# Fitting a nanobody to the helical face of a hydrogenase subunit

The surface this nanobody covers is mostly helical, with charged side chains toward one end and a small hydrophobic patch toward the other. It belongs to a bacterial protein containing an F420-non-reducing hydrogenase iron-sulfur subunit D domain. All structures and binding effects described here are computed, not measured.

Target sequence: MDIRKRSLALFYCQNVPQSGIKQRQGLEKLYGPSIKLFPLPCSGRLEPLHLLRALEEFADAAYVVTCPEGACRYFEGNLRARKRVELARKIIASIGLEEDRVGIVMNEKERQKSLADFAKELMSRVSGLRPSPVLRPRTGFEDPERKQGDKL

Starting nanobody sequence: QVQLVESGGGLVQAGGSLRLSCAASGFTFGNYVMAWYRQAPGKEREWVAAIISDSGRTRYADSVKGRFTISRDNAKNTVYLQMNSLKPEDTAVYYCNVLEMINPDDYKDYWGQGTQVTVSA

Here is the predicted structure of the unmutated complex.
Amino acid sequence: MDIRKRSLALFYCQNVPQSGIKQRQGLEKLYGPSIKLFPLPCSGRLEPLHLLRALEEFADAAYVVTCPEGACRYFEGNLRARKRVELARKIIASIGLEEDRVGIVMNEKERQKSLADFAKELMSRVSGLRPSPVLRPRTGFEDPERKQGDKL
Amino acid sequence: QVQLVESGGGLVQAGGSLRLSCAASGFTFGNYVMAWYRQAPGKEREWVAAIISDSGRTRYADSVKGRFTISRDNAKNTVYLQMNSLKPEDTAVYYCNVLEMINPDDYKDYWGQGTQVTVSA
């Protein structure tokens, strides 16, 4: 039985409340290797390739937390991030992965959440996913059918 | 304007084989994924296999691994699904799908009309 903890790649706008280096380091200590945190200067800097590479290399799920409404330097940055996440979702669906392995959380003005709040919610969601079929255990093989070229 | 034309479906006895074809036109080689899906009566559409244009890498649903093979012929711009050791459970309408990635902010998602595969006991 595979009891490996599910892993999350969390991309986030640096304007998310309580998302400074100290808070990031605290989350990395709390979740250990189950989370990797990737600050973005703004939501508009997200590329679909960021999400796909995370899924290919180490993560069961990849999520984006947008800049708070009104805090993004570029108004369209949150909208561009949404479109780019939707492309990544379509790509992973087309190769047989669940779309909910990639997602975006819009940071609404009325519900101000910290980076830690988002991480807690998303780590809970990720725990419900099956282990990613494109990843392998770090220390060995359990799937003899895995092929070397099996990447996103 | 992308067009997808599926062919090769039919009636076959369990243990038999079929080869499905999906001829695609209206796009150039680049960033796209071609996939086969199927939908059995009373069930939701399910992903079967995919081939990625730039790497040629393939992936398969667990239920068809070892029995089905996806391949492509670049000269004909056609994707094939070779289905061996067919089971009654493989009975479904099979759909060809192309995801064409135009740029990071835009993509096109195309579907064929489907071809019926019926596997009798």
């Amino acid at each position: 039985m595979d009891i490996r903890k599910r892993s999350l790649a969390l991309f986030y706008c640096q304007n998310v409340p309580q998302s400074g280096i100290k808070q990031r380091q605290g989350l990395e200590k709390l979740y250990g290797p189950s989370i990797k945190l990737f600050p973005l200067p703004c939501s508009g800097r997200l590329e679909p390739l960021h999400l796909l590479r995370a899924l290919e290399e180490f993560a069961d799920a990849a999520y984006v937390v947008t800049c708070p409404e009104g805090a993004c330097r570029y108004f369209e940055g949150n909208l561009r991030a949404r479109k780019r996440v939707e492309l990544a979702r379509k790509i992973i669906a087309s190769i047989g992965l669940e779309e909910d392995r990639v997602g975006i959380v819009m940071n609404e003005k009325e519900r101000q959440k910290s980076l830690a709040d988002f991480a807690k919610e998303l780590m809970s969601r990720v725990s419900g996913l099956r282990p990613s079929p494109v990843l392998r255990p770090r220390t060995g093989f359990e799937d003899p059918e895995r092929k070397q070229g099996d990447k996103l | 304007q992308v067009q997808l034309v599926e062919s090769g479906g039919g009636l076959v006895q369990a243990g038999g084989s079929l080869r499905l074809s999906c001829a695609a036109s209206g796009f150039t080689f680049g960033n796209y994924v071609m996939a086969w899906y199927r939908q059995a009566p009373g069930k939701e559409r399910e992903w079967v296999a995919a081939i990625i244009s730039d790497s040629g890498r393939t992936r398969y649903a667990d239920s068809v691994k070892g029995r089905f093979t996806i391949s492509r012929d670049n000269a004909k711009n056609t994707v094939y699904l070779q289905m061996n050791s067919l089971k009654p459970e493989d009975t479904a309408v099979y759909y060809c799908n192309v995801l064409e990635m135009i740029n990071p902010d835009d993509y096109k998602d195309y579907w064929g009309q489907g071809t019926q595969v019926t596997v009798s006991a």

Residues are numbered sequentially along each chain, without an antibody numbering scheme. The binder's CDR3 loop lies along the target from Arg80 to Ile91 and also reaches Pro48. Its CDR2, with Val33 of CDR1 and framework Trp47, gathers around the target's Ser94 and Ile95. Each trial makes substitutions in the running best, initially the starting nanobody, and is compared with it.

## The two ends of the helical face

The first trial assesses Asp105Glu, and the binder is predicted to outperform the running best. In CDR3, Asp105 already forms salt bridges with the target's Arg80 and Arg84 and rests against Arg84. Glutamate keeps both bridges and adds close contact with Arg80 and Lys83. Its extra methylene probably lets the same negative charge settle further into this basic cluster. Glu105 is carried forward.

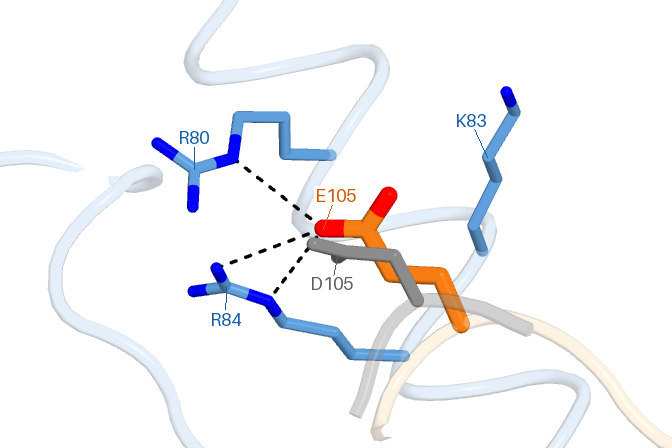
Asp105Glu beside the target's Arg80, Lys83 and Arg84, with the old side chain in gray, the new one in orange and target residues in blue. In every panel, a dashed line is a polar contact in that particular model; only those that persist from model to model count as bonds in the text.

With Ser55Tyr + Arg59Ala, both in CDR2, predicted binding drops sharply, and the variant cannot be placed reliably on the target. Ser55 has no lasting contact, whereas Arg59 lies against the target's Ile95 and hydrogen-bonds to its backbone. Alanine is too short to do either, a plausible cause, although the tyrosine may contribute.

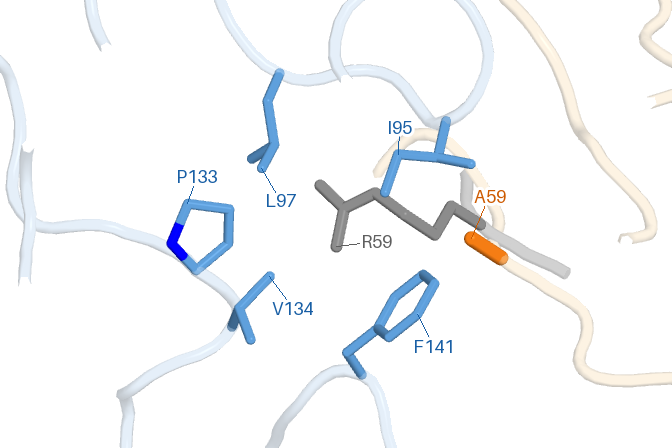
Arg59Ala near the target's Ile95, Leu97, Pro133 and Val134.

The Leu99Asp + Glu105Ser variant is expected to bind far more weakly than the running best, and its position on the target becomes uncertain. In CDR3, Leu99 sits against the target's Lys90, Ile91 and Ser94, where a carboxylate would probably be costly to shield from water. Serine at 105 also removes the charge that pairs with the target's arginines. Either change could be responsible.

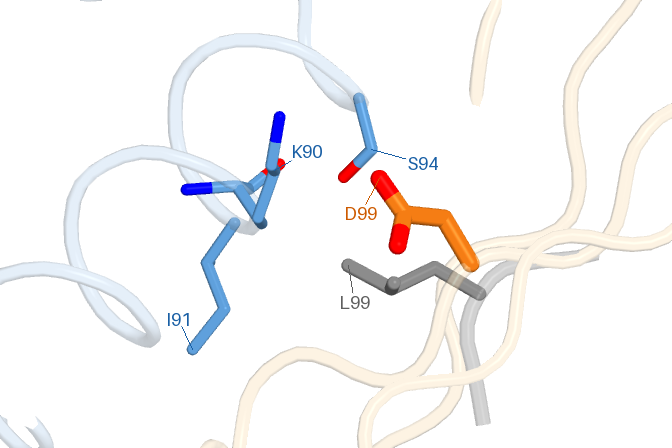
Leu99Asp, laid onto the earlier design's pose, with the target's Lys90, Ile91 and Ser94.

Judged against the running best, Arg59Lys + Leu99Ile confers greatly diminished predicted binding, again without a dependable bound arrangement. Both substitutions look conservative. Yet lysine lacks the flat guanidinium group that arginine can offer near the target's Ile95, and isoleucine branches closer to the backbone than the leucine facing Ile91. Shape may therefore matter beyond charge or hydrophobicity, at one position or both.

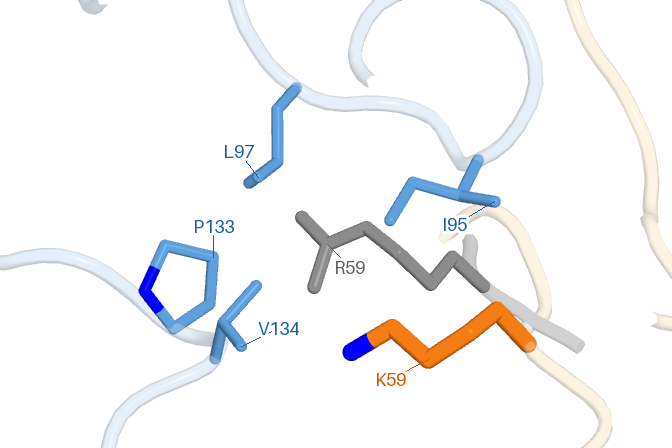
Arg59Lys beside the target's Ile95, Leu97, Pro133 and Val134.

## Around the target's Lys90

The Asp109Ile variant's predicted affinity increases. Asp109, in CDR3, has no persistent target contact, and isoleucine only grazes the target's Lys90. Elsewhere, the binder's Lys65 no longer sits near the target's like-charged Arg136. Relief of that repulsion may help, but these small differences do not clearly explain the gain. Ile109 joins Glu105 in the running best.

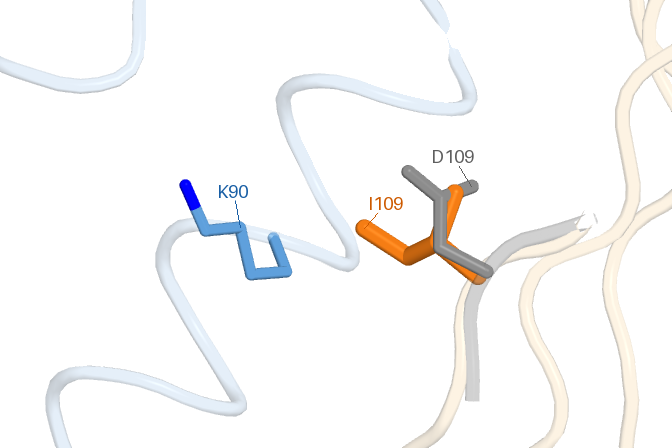
Asp109Ile next to the target's Lys90.

Consider Leu99Phe. Relative to the running best, modelled affinity is lowered. The ring keeps leucine's contacts with the target's Lys90, Ile91 and Ser94 and adds Leu87. Meanwhile, the binder's Met101 shifts from Ile91 to Leu87, and its Val33 picks up Ile95. The bulky ring seems to displace its neighbors, a reminder that touching more residues need not mean fitting better. Leu99 stays.

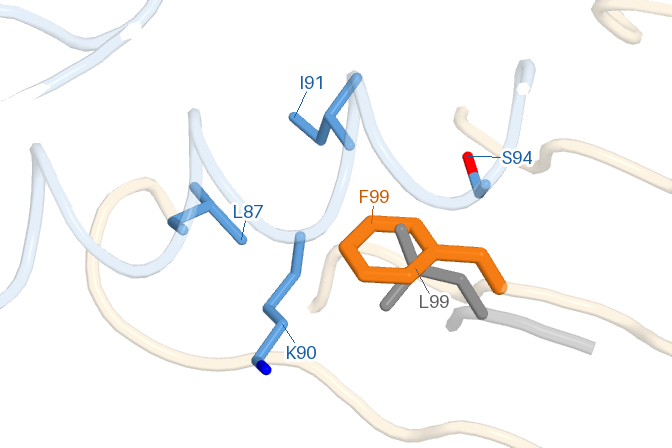
Leu99Phe among the target's Leu87, Lys90, Ile91 and Ser94.

When Leu99Met + Pro104Asp is assessed, the binder is predicted to perform like the running best. Flexible, unbranched methionine reproduces leucine's contacts. Further along CDR3, aspartate keeps proline's contact with the target's Pro48 and also meets Arg84, forming a salt bridge. That bridge may barely repay the cost of shedding water, or the two substitutions may offset each other. Neither is kept.

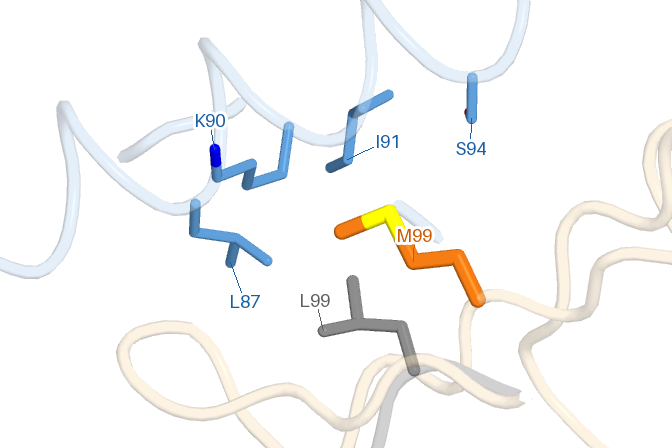
Leu99Met among the target's Leu87, Lys90, Ile91 and Ser94.

With Asn103Ser + Tyr107Phe, both in CDR3, computed binding stays put. Serine, like asparagine, only brushes the target's Leu87. Phenylalanine covers the target's Glu86, Leu87 and Lys90 just as tyrosine does, and the binder's Ile109 settles against Lys90. This suggests that the ring at 107 matters more than its hydroxyl. The running best is unchanged.

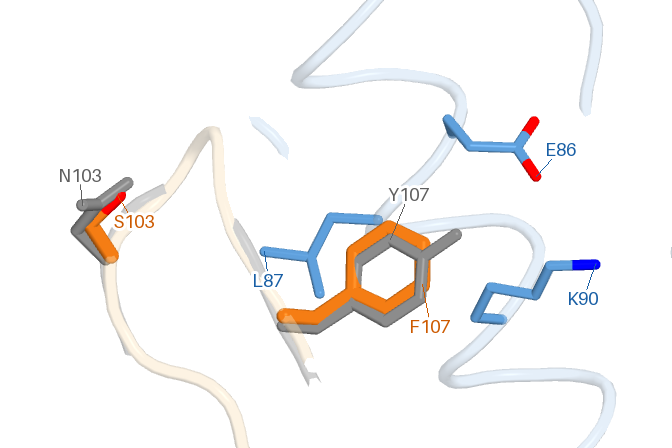
Asn103Ser + Tyr107Phe with the target's Glu86, Leu87 and Lys90.

## The Ile95 patch and the tip of CDR3

The Arg59Thr variant is predicted to show weaker binding than the running best. Position 59 still hydrogen-bonds to the backbone of the target's Ile95, but loses the close contact that arginine makes here with Ile95 and Val134. The hydrogen bond alone is evidently not enough, and arginine's long side chain probably also serves as a cover for these hydrophobic residues. Arg59 remains.

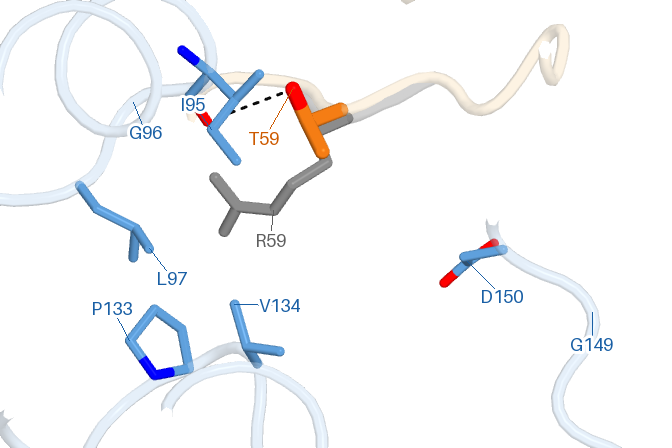
Arg59Thr near the target's Ile95, Gly96, Leu97 and Val134.

Against the running best, Ala50Ile + Pro104Arg confers much poorer predicted binding, with no trustworthy placement on the target. Ala50, in CDR2, already meets the target's Ile95, so isoleucine may not have room. Arginine replaces the proline resting on the target's Pro48 and could bring positive charge close to Arg84. Crowding and repulsion are both plausible, and this trial cannot separate them.

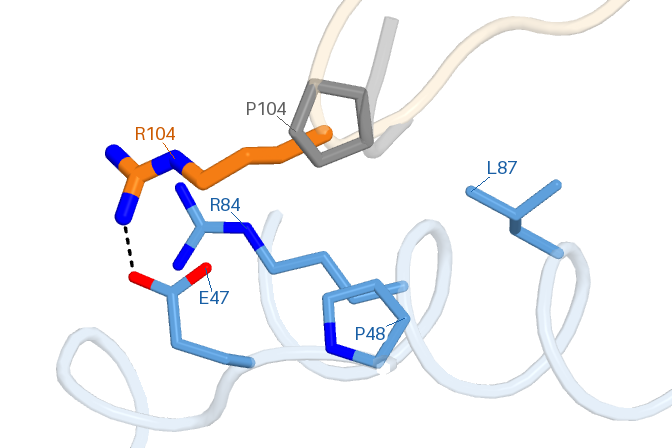
Pro104Arg near the target's Glu47, Pro48, Arg84 and Leu87.

The Asn103His variant's computed affinity decreases. Asparagine's faint contact with the target's Leu87 disappears, and histidine finds no stable partner. So small a loss hardly explains the result. Since serine appears tolerated here, the larger ring may be disturbing the loop's shape. Asn103 is retained.

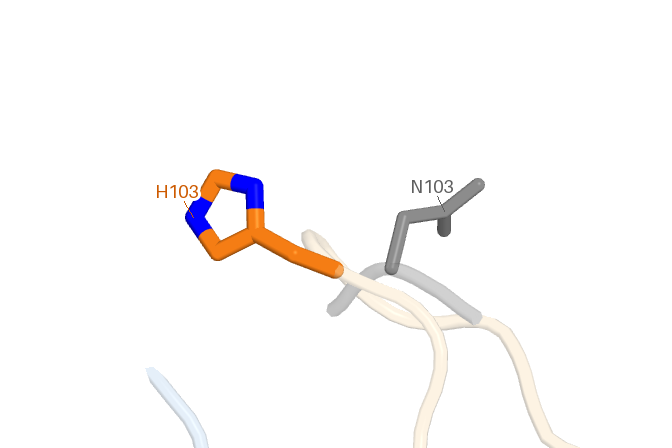
Asn103His, with no target residue close enough to be drawn.

Consider Pro104Phe. Predicted affinity is neither raised nor lowered relative to the running best. Phenylalanine rests on the target's Pro48, as proline does, and gains no other partner. The loop apparently does not depend on proline's rigidity, and extra hydrophobic bulk finds little to bury here. The substitution is not adopted.

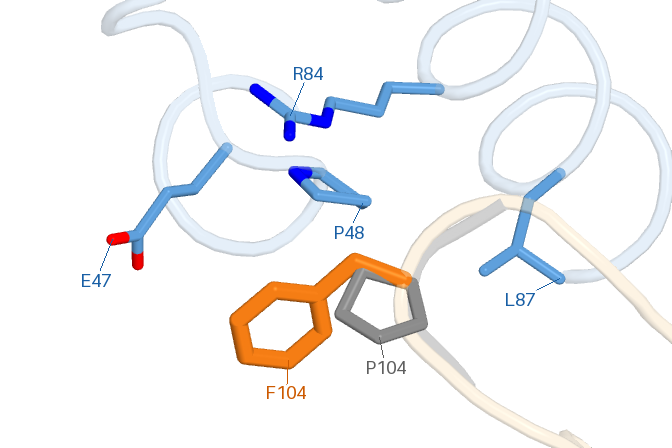
Pro104Phe near the target's Glu47, Pro48, Arg84 and Leu87.

On assessing Met101Ile + Pro104Gln, the binder is predicted to outperform the running best. Met101, in CDR3, contacts the target's Ile91, while isoleucine meets both Ile91 and Leu87. Its compact, branched side chain may suit these neighboring hydrophobic residues of the helix. Glutamine keeps the contact with the target's Pro48 and extends to Glu47. This trial cannot divide the credit, and both substitutions are carried forward.

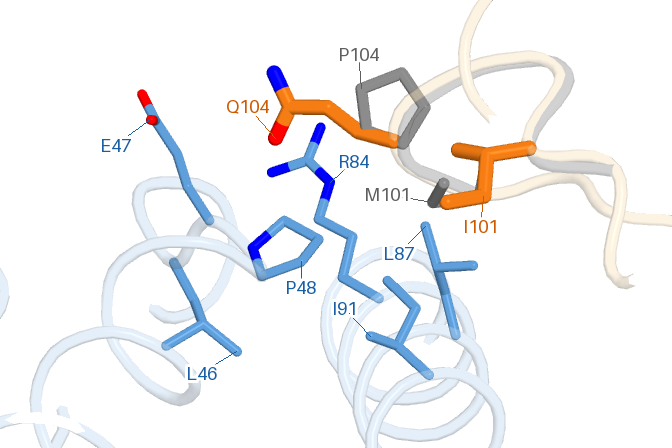
Met101Ile + Pro104Gln with the target's Glu47, Pro48, Leu87 and Ile91.

With Ile52Phe in CDR2, modelled binding falls steeply. Phenylalanine still contacts the target's Ile95, but the surrounding fit loosens. The binder's Val33 and Leu99 both leave the target's Ser94, and Arg59 loses its hydrogen bond to the Ile95 backbone. The binder's Gln104 gains contact and a hydrogen bond with the target's Arg84, without making up the loss. The ring probably wedges this end of the interface open, and Ile52 stays.

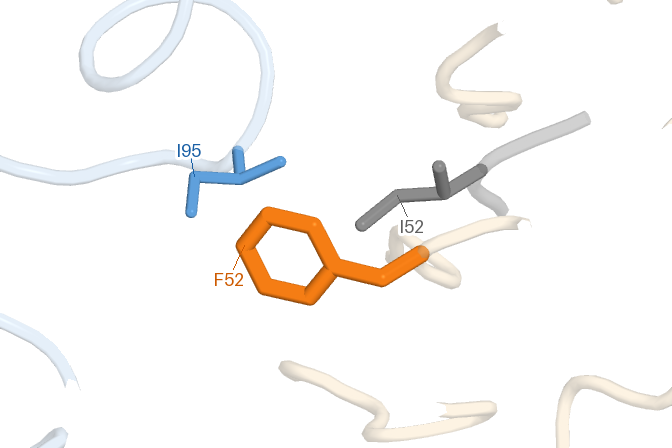
Ile52Phe against the target's Ile95.

The Gln104Ser variant is expected to bind on par with the running best, which keeps its glutamine. Serine maintains contact with the target's Pro48 but no longer reaches Glu47, so that contact seems to be worth little. This hints that Ile101 supplies much of the gain from Met101Ile + Pro104Gln, although Met101Ile is never tested alone.

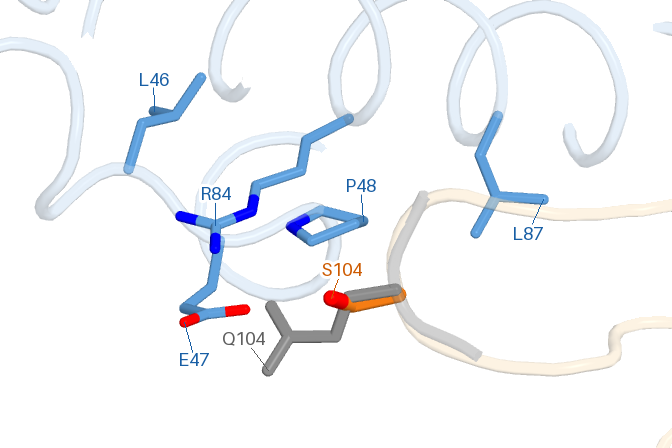
Gln104Ser near the target's Glu47, Pro48, Arg84 and Leu87.

## The side chains facing Ile95 and Leu87

Compared with the running best, Arg59Tyr + Tyr107Lys confers far weaker predicted binding and leaves the bound arrangement unresolved. Stiff tyrosine may be unable to reproduce arginine's fit against the target's Ile95 and its backbone. Lysine removes the ring covering the target's Glu86, Leu87 and Lys90, and although it might pair with Glu86, it could also be repelled by Lys90. Their separate effects are unknown.

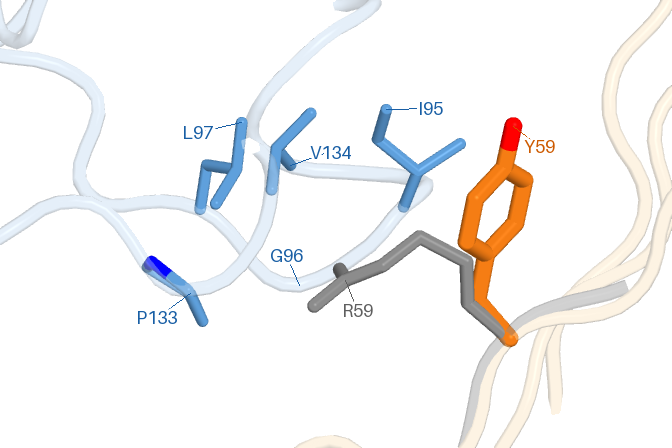
Arg59Tyr, laid onto the earlier design's pose, near the target's Ile95, Gly96, Leu97 and Val134.

The Asn103Gly + Tyr107Asp variant's predicted affinity decreases greatly, and no reliable complex emerges. Glycine gives up asparagine's light touch on the target's Leu87 and may make CDR3 floppier. Aspartate cannot cover Leu87 as a ring does, and brings negative charge near the target's Glu86. Both charged replacements at 107 thus accompany large predicted losses, though each comes with a second substitution.

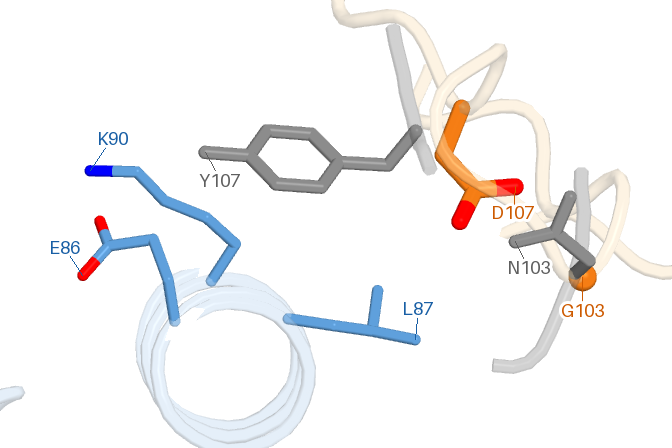
Asn103Gly + Tyr107Asp, laid onto the earlier design's pose, with the target's Glu86, Leu87 and Lys90.

Consider Tyr107Phe alone. Relative to the running best, expected affinity is essentially unchanged. The ring still lies across the target's Glu86, Leu87 and Lys90, supporting the inference that the hydroxyl is dispensable. Elsewhere, the binder's Arg57 gains contacts with the target's Lys151 and Leu152, including a hydrogen bond to the Lys151 backbone, to no apparent benefit. Tyr107 is kept.

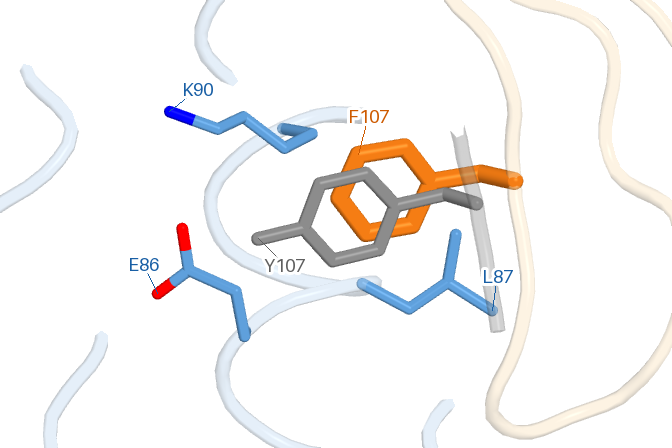
Tyr107Phe against the target's Glu86, Leu87 and Lys90.

## What this surface wants from a binder

The best design overall carries Met101Ile + Pro104Gln + Asp105Glu + Asp109Ile. It is predicted to bind far better than the starting nanobody, and its interface is modelled with confidence.

Final nanobody sequence: QVQLVESGGGLVQAGGSLRLSCAASGFTFGNYVMAWYRQAPGKEREWVAAIISDSGRTRYADSVKGRFTISRDNAKNTVYLQMNSLKPEDTAVYYCNVLEIINQEDYKIYWGQGTQVTVSA

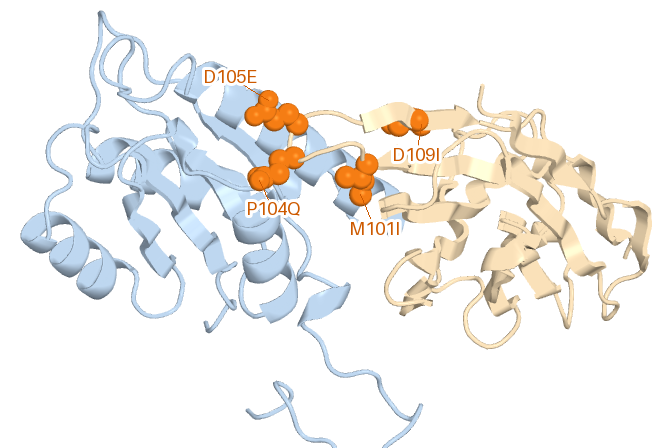
The whole final complex, with the target in pale blue, the binder in pale orange and the side chains that differ from the start as orange spheres.

Around the target's Ser94 and Ile95, the predictions favor the snug starting arrangement of the binder's Val33, Trp47, Ala50, Ile52 and Arg59. Trp47 and Arg59 hydrogen-bond to the target's backbone, and every variant that replaces Arg59 fares worse.

Along the middle of the helix, they favor medium-sized hydrophobic side chains, Leu99 and Ile101, against the target's Ile91, with an aromatic ring at binder position 107 over Leu87. Toward the target's Arg80, Lys83 and Arg84, they favor glutamate's charge and reach at binder position 105. At the binder's periphery, isoleucine is preferred to aspartate at 109, while position 104 accepts side chains as different as serine and phenylalanine.

The predictions argue against bulky rings at binder positions 52 and 99, histidine at 103 and, less certainly because those substitutions come in pairs, added bulk at 50 or charge at 99 and 107. Above all, they disfavor new contacts gained by disturbing the close fit around the target's Ile91, Ser94 and Ile95.